The starting design was a 65-residue minibinder that laid two helices against a helix and the neighbouring loops of its target, a glutaredoxin domain-containing protein. Nothing here was measured: all structures and effects on binding were computed.

The target: MNRIKVYTKDMCQACKMAKRVLTEGGVSFDEVFVDVHNDTETVEMLRLAGFRSFPVVMLDEDFDTAISGFHPPRLKAFIETVKEEA

The starting design: PNLSTVLIIVITKITPMLILYRRVIQSVKEKGLAGTRAGREKIRQWRRMGEYIIRKALKELREAQ

In silico complex, binder last:
């Protein structure tokens, strides 16, 4: 199980861009695809946690530092943390 | 914390979280995942997210005084 987890949905350009940043940064991640039409419970729970847009990116399942949306500087900070601690 | 703030947090965060938690448990049963690793992982993720939501709500109450 990888330290970085990415929640994604279909037809999501921001998700593609986030995964590209992680891949180009040389880190592996686990992708959790969310079927936003059939898994409404997961969608609503993410919203209640304060995550209003995909992707949602977590390092070590840490909700306090989770990234909602496409944020390259924050993604790069996760990448550096994983590489530094490897 | 005043009564208005407590009611807002309960109605907008805690109550919906509890309703969704019951629905997730039922969904795991309906998909035949009860007792499987996939079902346990989904429940664990929901418990952790629910704990996070509660922790944030309690912090908001402390900071509202």
């Amino acid at each position: 199980m990888n330290r970085i987890k990415v929640y994604t949905k279909d037809m999501c350009q921001a998700c593609k861009m986030a995964k590209r940043v992680l891949t180009e940064g040389g880190v592996s991640f686990d992708e959790v695809f969310v079927d936003v039409h059939n898994d409404t419970e997961t969608v609503e729970m993410l919203r209640l946690a304060g995550f209003r847009s995909f992707p949602v990116v977590m390092l070590d399942e840490d909700f306090d530092t989770a990234i909602s949306g496409f944020h390259p500087p924050r993604l790069k900070a996760f990448i550096e943390t994983v590489k530094e601690e490897a | 914390p005043n009564l208005s703030t407590v009611l807002i947090i309960v109605i907008t965060k805690i109550t919906p979280m509890l309703i969704l938690y019951r629905r997730v448990i039922q969904s795991v049963k309906e998909k035949g995942l009860a007792g499987t690793r996939a079902g346990r992982e989904k429940i664990r993720q929901w418990r952790r997210m629910g704990e996070y939501i509660i922790r944030k709500a309690l912090k908001e109450l402390r900071e509202a005084q």

At the centre, the binder's Met49 and Ile53 covered a nonpolar patch formed by target Met45, Leu46, Leu48 and Ala49. Around it lay acidic target residues, with Asp39, Glu41, Glu61 and Asp64 meeting arginine or lysine side chains of the binder. Each variant was made from, and compared with, the working design, meaning the best one so far.

## Variant 1: Y52N

Y52N, in the binder's second helix, scored below the starting design. Tyr52 had rested against target Ala49, Phe63 and Asp64; with asparagine, the binder could not be placed reliably. The small polar side chain probably could not replace the ring's broad surface.

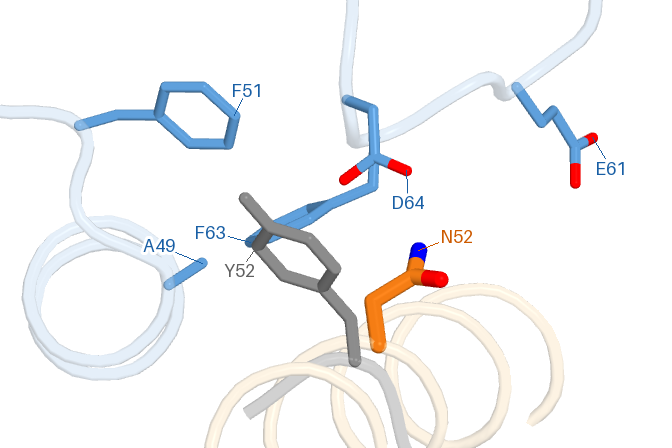
Y52N near target Ala49, Phe63 and Asp64, with the old side chain gray, the new one orange and target residues blue. Only one of the repeated predictions is pictured each time, with dashes for its possible hydrogen bonds; a bond that most other predictions lack is treated as absent in the text.

## Variant 2: Y21T

Y21T, in the first helix, left the ranking essentially unchanged and was not kept. Tyr21 had no consistent contact with the target, and threonine only grazed target Met45, so little seemed to be at stake.

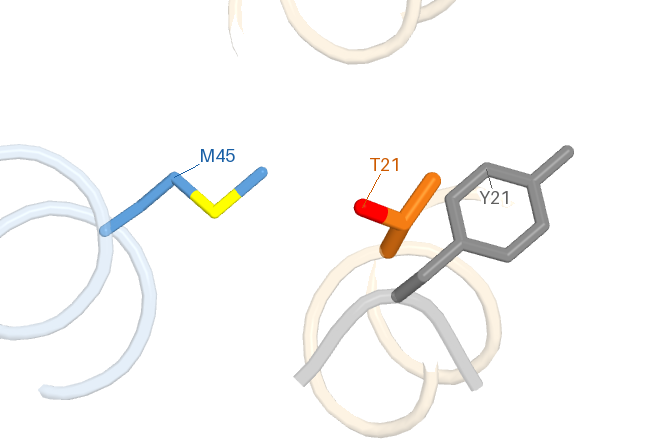
Y21T beside target Met45.

## Variant 3: Y52I

Y52I was predicted to impair binding. With the tyrosine gone from target Ala49, Phe63 and Asp64, the binder's placement again became uncertain. Since a polar and a nonpolar replacement both fell short, the site likely favoured tyrosine's reach or flat shape over hydrophobicity alone.

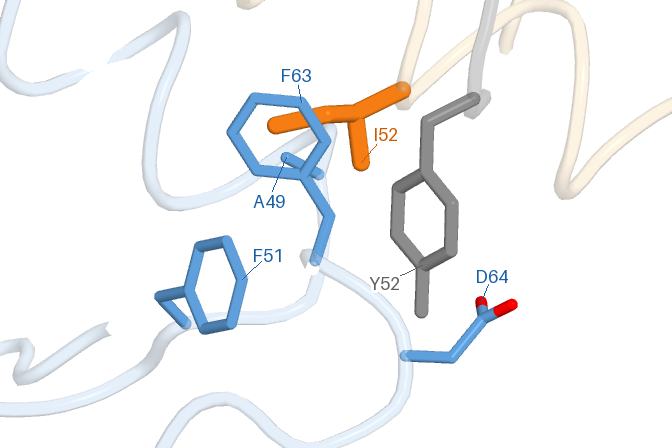
Y52I with target Ala49, Phe51, Phe63 and Asp64.

## Variant 4: S27K

S27K ranked higher and became the working design. Ser27, in the first helix, had made no lasting contact, whereas lysine lay along target Glu41 and formed a salt bridge with it. The binder's Arg23 lost its own bridge to that glutamate, so the benefit may have come from a better-placed charge and added packing.

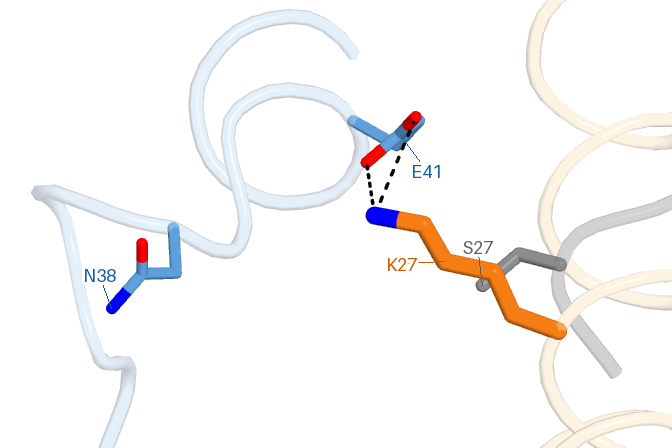
S27K with target Asn38 and Glu41.

## Variant 5: P16L

P16L brought a predicted gain and was carried forward. Proline had sat against target Leu48 and leucine only brushed it, so the contacts did not explain the result. Proline lacks the backbone hydrogen that helices use for hydrogen bonding, and replacing it may have steadied the first helix.

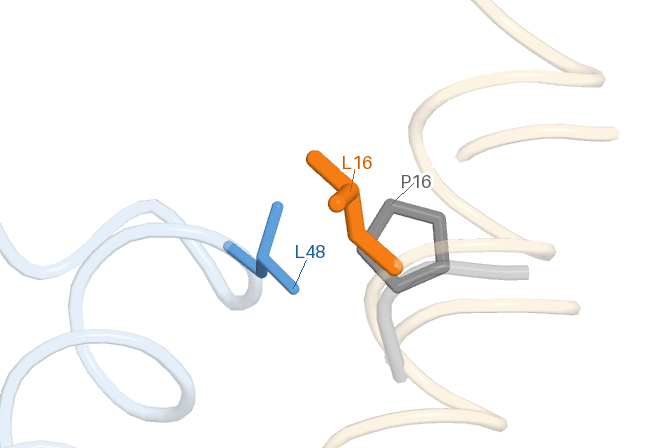
P16L beside target Leu48.

## Variant 6: W46A

W46A scored far above the working design and was adopted. The tryptophan, in the second helix, had pressed against target Glu41, Thr42 and Met45, while alanine scarcely reached Met45. Elsewhere, hydrogen bonds appeared from binder Lys27 to the backbone of target Asn38, and from binder Lys42 to target Thr42. The bulky ring had plausibly kept its neighbours from settling onto the target: a residue can make many contacts and still be in the way.

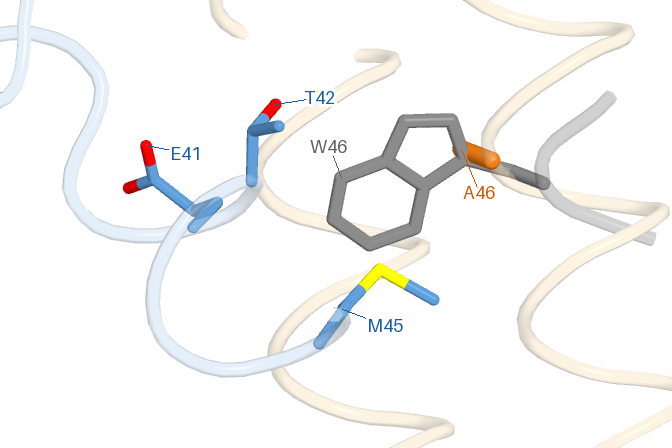
W46A with target Glu41, Thr42 and Met45.

## Variant 7: Y21T

Y21T, now made on top of S27K/P16L/W46A, again ranked about level. Tyrosine and threonine each only skimmed target Met45, consistent with a position at the margin of the interface. Tyr21 stayed.

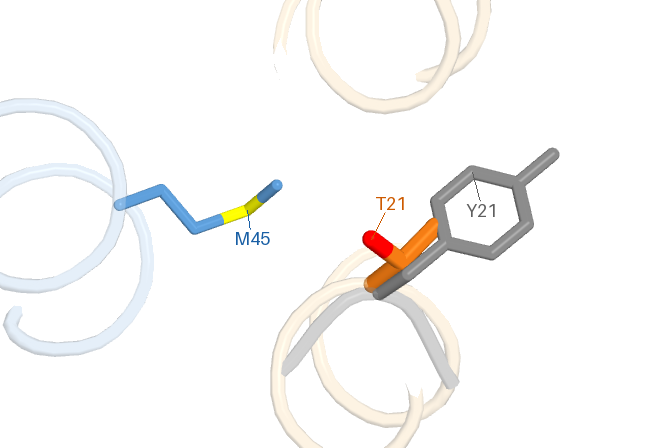
Y21T next to target Met45.

## Variant 8: L20F

L20F produced neither a predicted gain nor a loss. Leu20, in the first helix, lay against target Glu41, Glu44 and Met45. Phenylalanine kept those contacts and also reached target Leu48, but the extra coverage brought no evident advantage, and leucine remained.

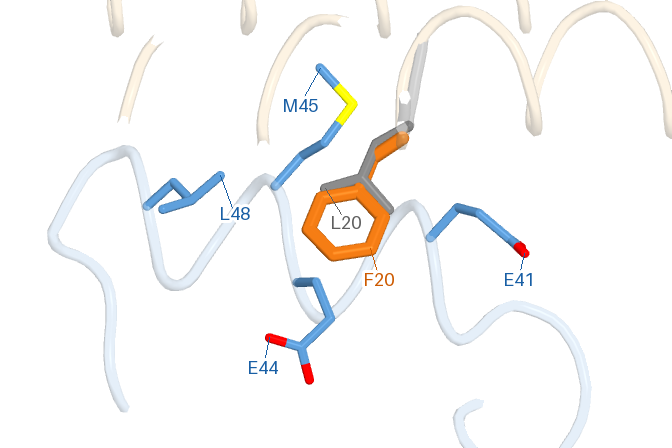
L20F with target Glu41, Glu44, Met45 and Leu48.

## Variant 9: R48L

R48L scored on a par with the working design and was set aside. Arg48, in the second helix, had formed a salt bridge with target Glu61, hydrogen-bonded to its backbone and leaned on target Phe63. Leucine touched both residues without the polar bonds. Perhaps those bonds were worth little, as often happens where water competes for them.

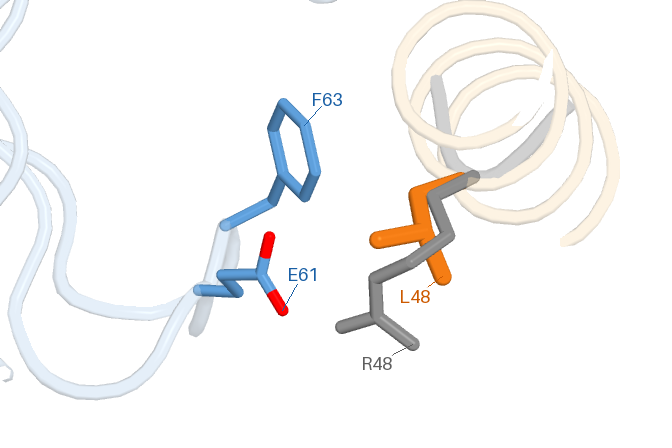
R48L with target Glu61 and Phe63.

## Variant 10: R55Y

With R55Y, predicted binding held steady. The second helix lost its salt bridge to target Asp64, which the new tyrosine hardly reached, while binder Tyr52 gained a hydrogen bond to that aspartate. One may have offset the other. Arg55 was retained.

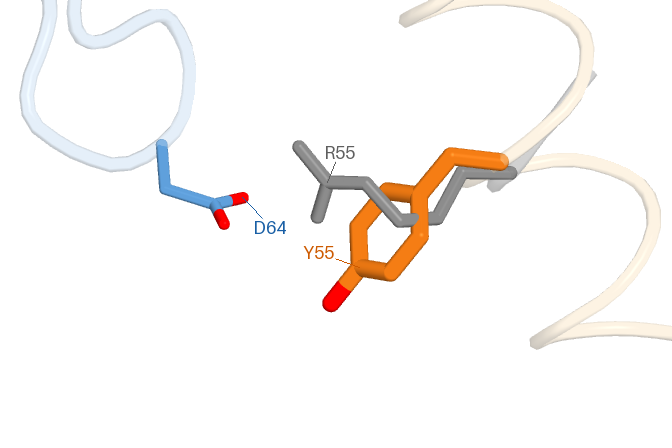
R55Y beside target Asp64.

## Variant 11: R48K

R48K made no appreciable difference to the ranking and was not kept. Lysine preserved the salt bridge to target Glu61 but gave up the backbone hydrogen bond and the contact with target Phe63. Together with R48L, this suggested that none of the arginine's interactions was individually essential.

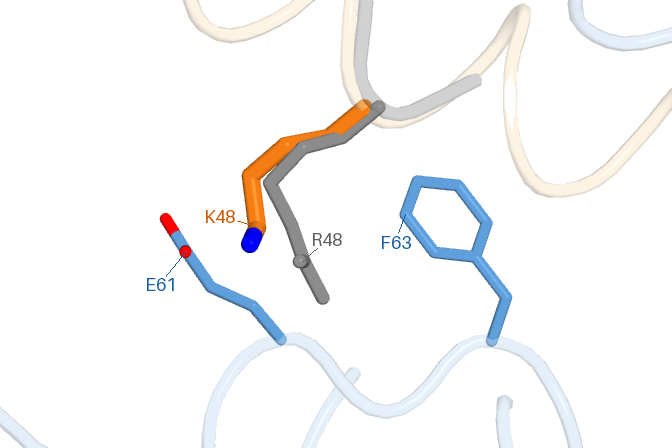
R48K near target Glu61 and Phe63.

## Variant 12: L20I

L20I ranked alongside the working design, which kept its leucine. Isoleucine met the same target residues, Glu41, Glu44 and Met45, and binder Met49 picked up a contact with target Tyr7. Position 20 appeared to accept nonpolar side chains of several shapes.

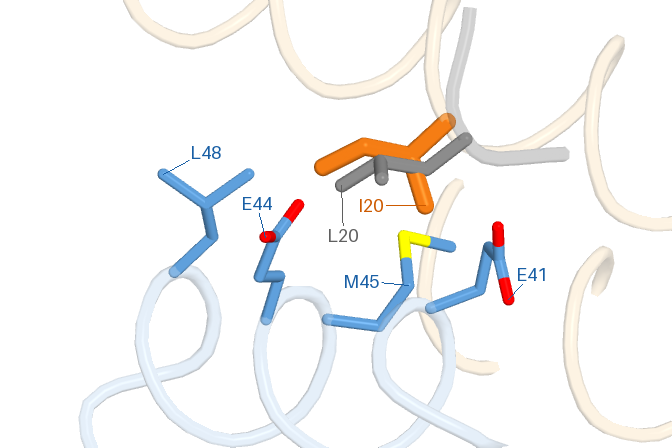
L20I with target Glu41, Glu44, Met45 and Leu48.

## Variant 13: I53L

I53L gave a predicted loss and was dropped. Ile53, in the second helix, had spanned target Met45, Leu48 and Ala49, but leucine held only Leu48. Binder Ala46 gained contact with target Met45, apparently without compensating. These isomers differ only in branching, so the central patch seemed sensitive to shape.

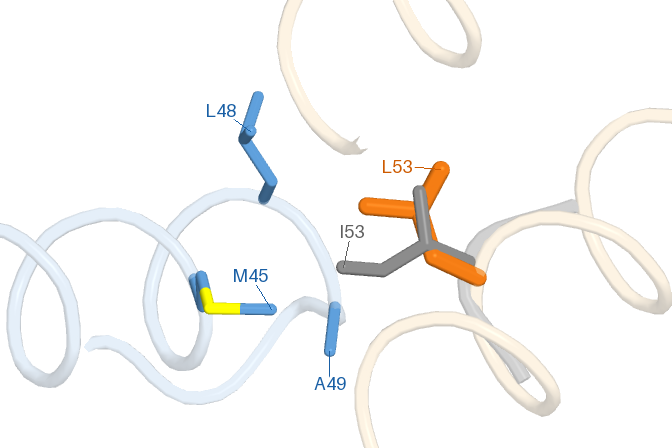
I53L with target Met45, Leu48 and Ala49.

## Variant 14: L16I

L16I was predicted to leave binding much as it was. In the working design, Leu16 by now rested against target Leu48, and isoleucine did likewise. That fitted the idea that removing proline had mattered more than the exact replacement. Leu16 stayed.

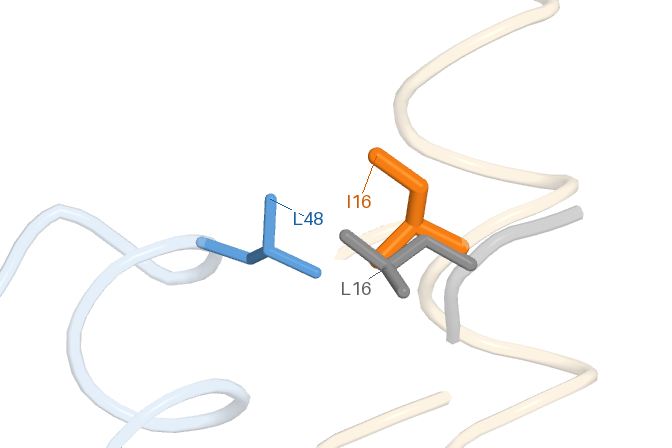
L16I beside target Leu48.

## Variant 15: K27I

K27I scored about even with the working design and was not adopted. Isoleucine still lay against target Glu41, but lost the salt bridge and the hydrogen bond to the backbone of target Asn38. Lysine's earlier advantage over serine may therefore have owed more to packing than to charge.

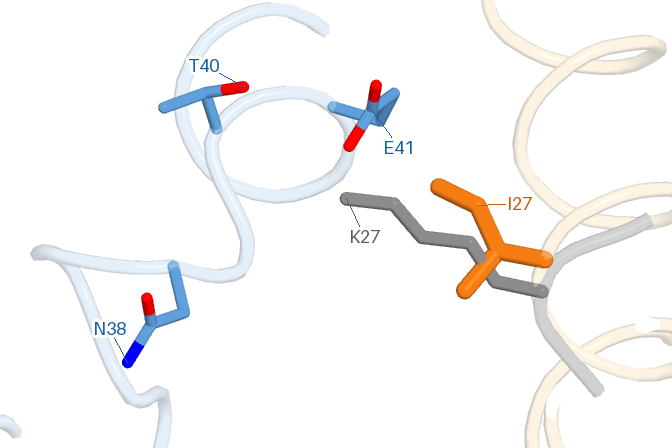
K27I with target Asn38, Thr40 and Glu41.

## Variant 16: M17F

M17F ranked neither clearly higher nor lower, so methionine stayed. Met17, in the first helix, had only light contact with target Met45 and Leu48. Phenylalanine sat more fully against Met45, as did binder Ala46, but more contact on an already covered residue apparently added little.

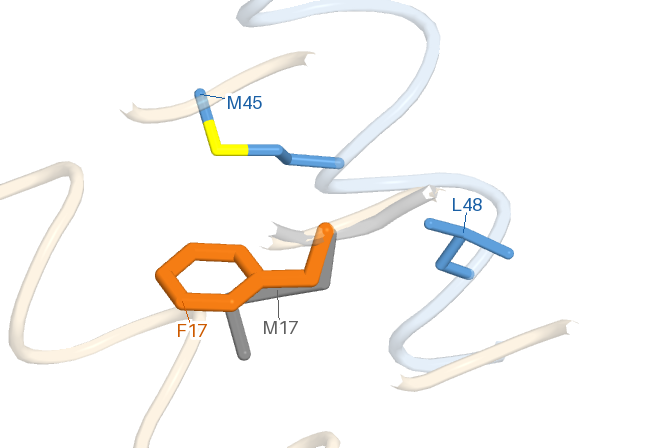
M17F with target Met45 and Leu48.

## The overall best design

The best design carried P16L/S27K/W46A and ranked far higher than the start, with a confidently predicted interface.

Its sequence: PNLSTVLIIVITKITLMLILYRRVIQKVKEKGLAGTRAGREKIRQARRMGEYIIRKALKELREAQ

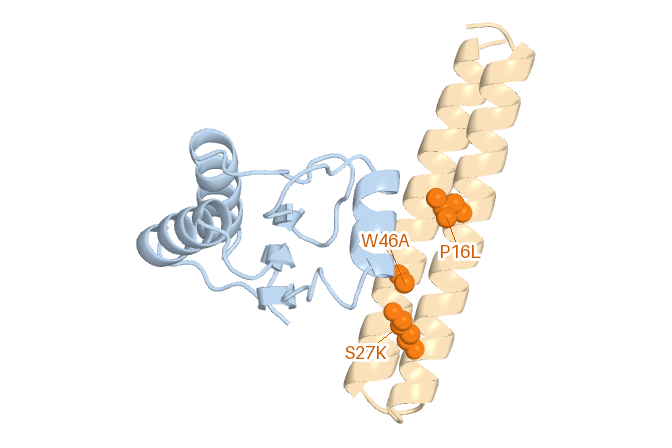
The whole final complex, with the target pale blue, the binder pale orange and side chains that differ from the start as orange spheres.

What did this target want from a binder? The predictions favoured a closely fitted nonpolar centre, with isoleucine at binder position 53 over target Met45, Leu48 and Ala49, and tyrosine at 52 against target Ala49, Phe63 and Asp64. Binder Met49 shared that centre, though it was never varied. They also favoured a small residue at 46, a helix-compatible nonpolar one at 16, and a side chain at 27 large enough to lie against target Glu41.

The edges were more forgiving. Binder positions 17 and 20 accepted other nonpolar residues, and although positive charges complemented the target's acidic rim, those at 27, 48 and 55 could each be given up singly. The things to avoid, by these predictions, were tryptophan's bulk at 46, proline at 16, a short serine at 27, losing the ring at 52, and even the modest step from isoleucine to leucine at 53.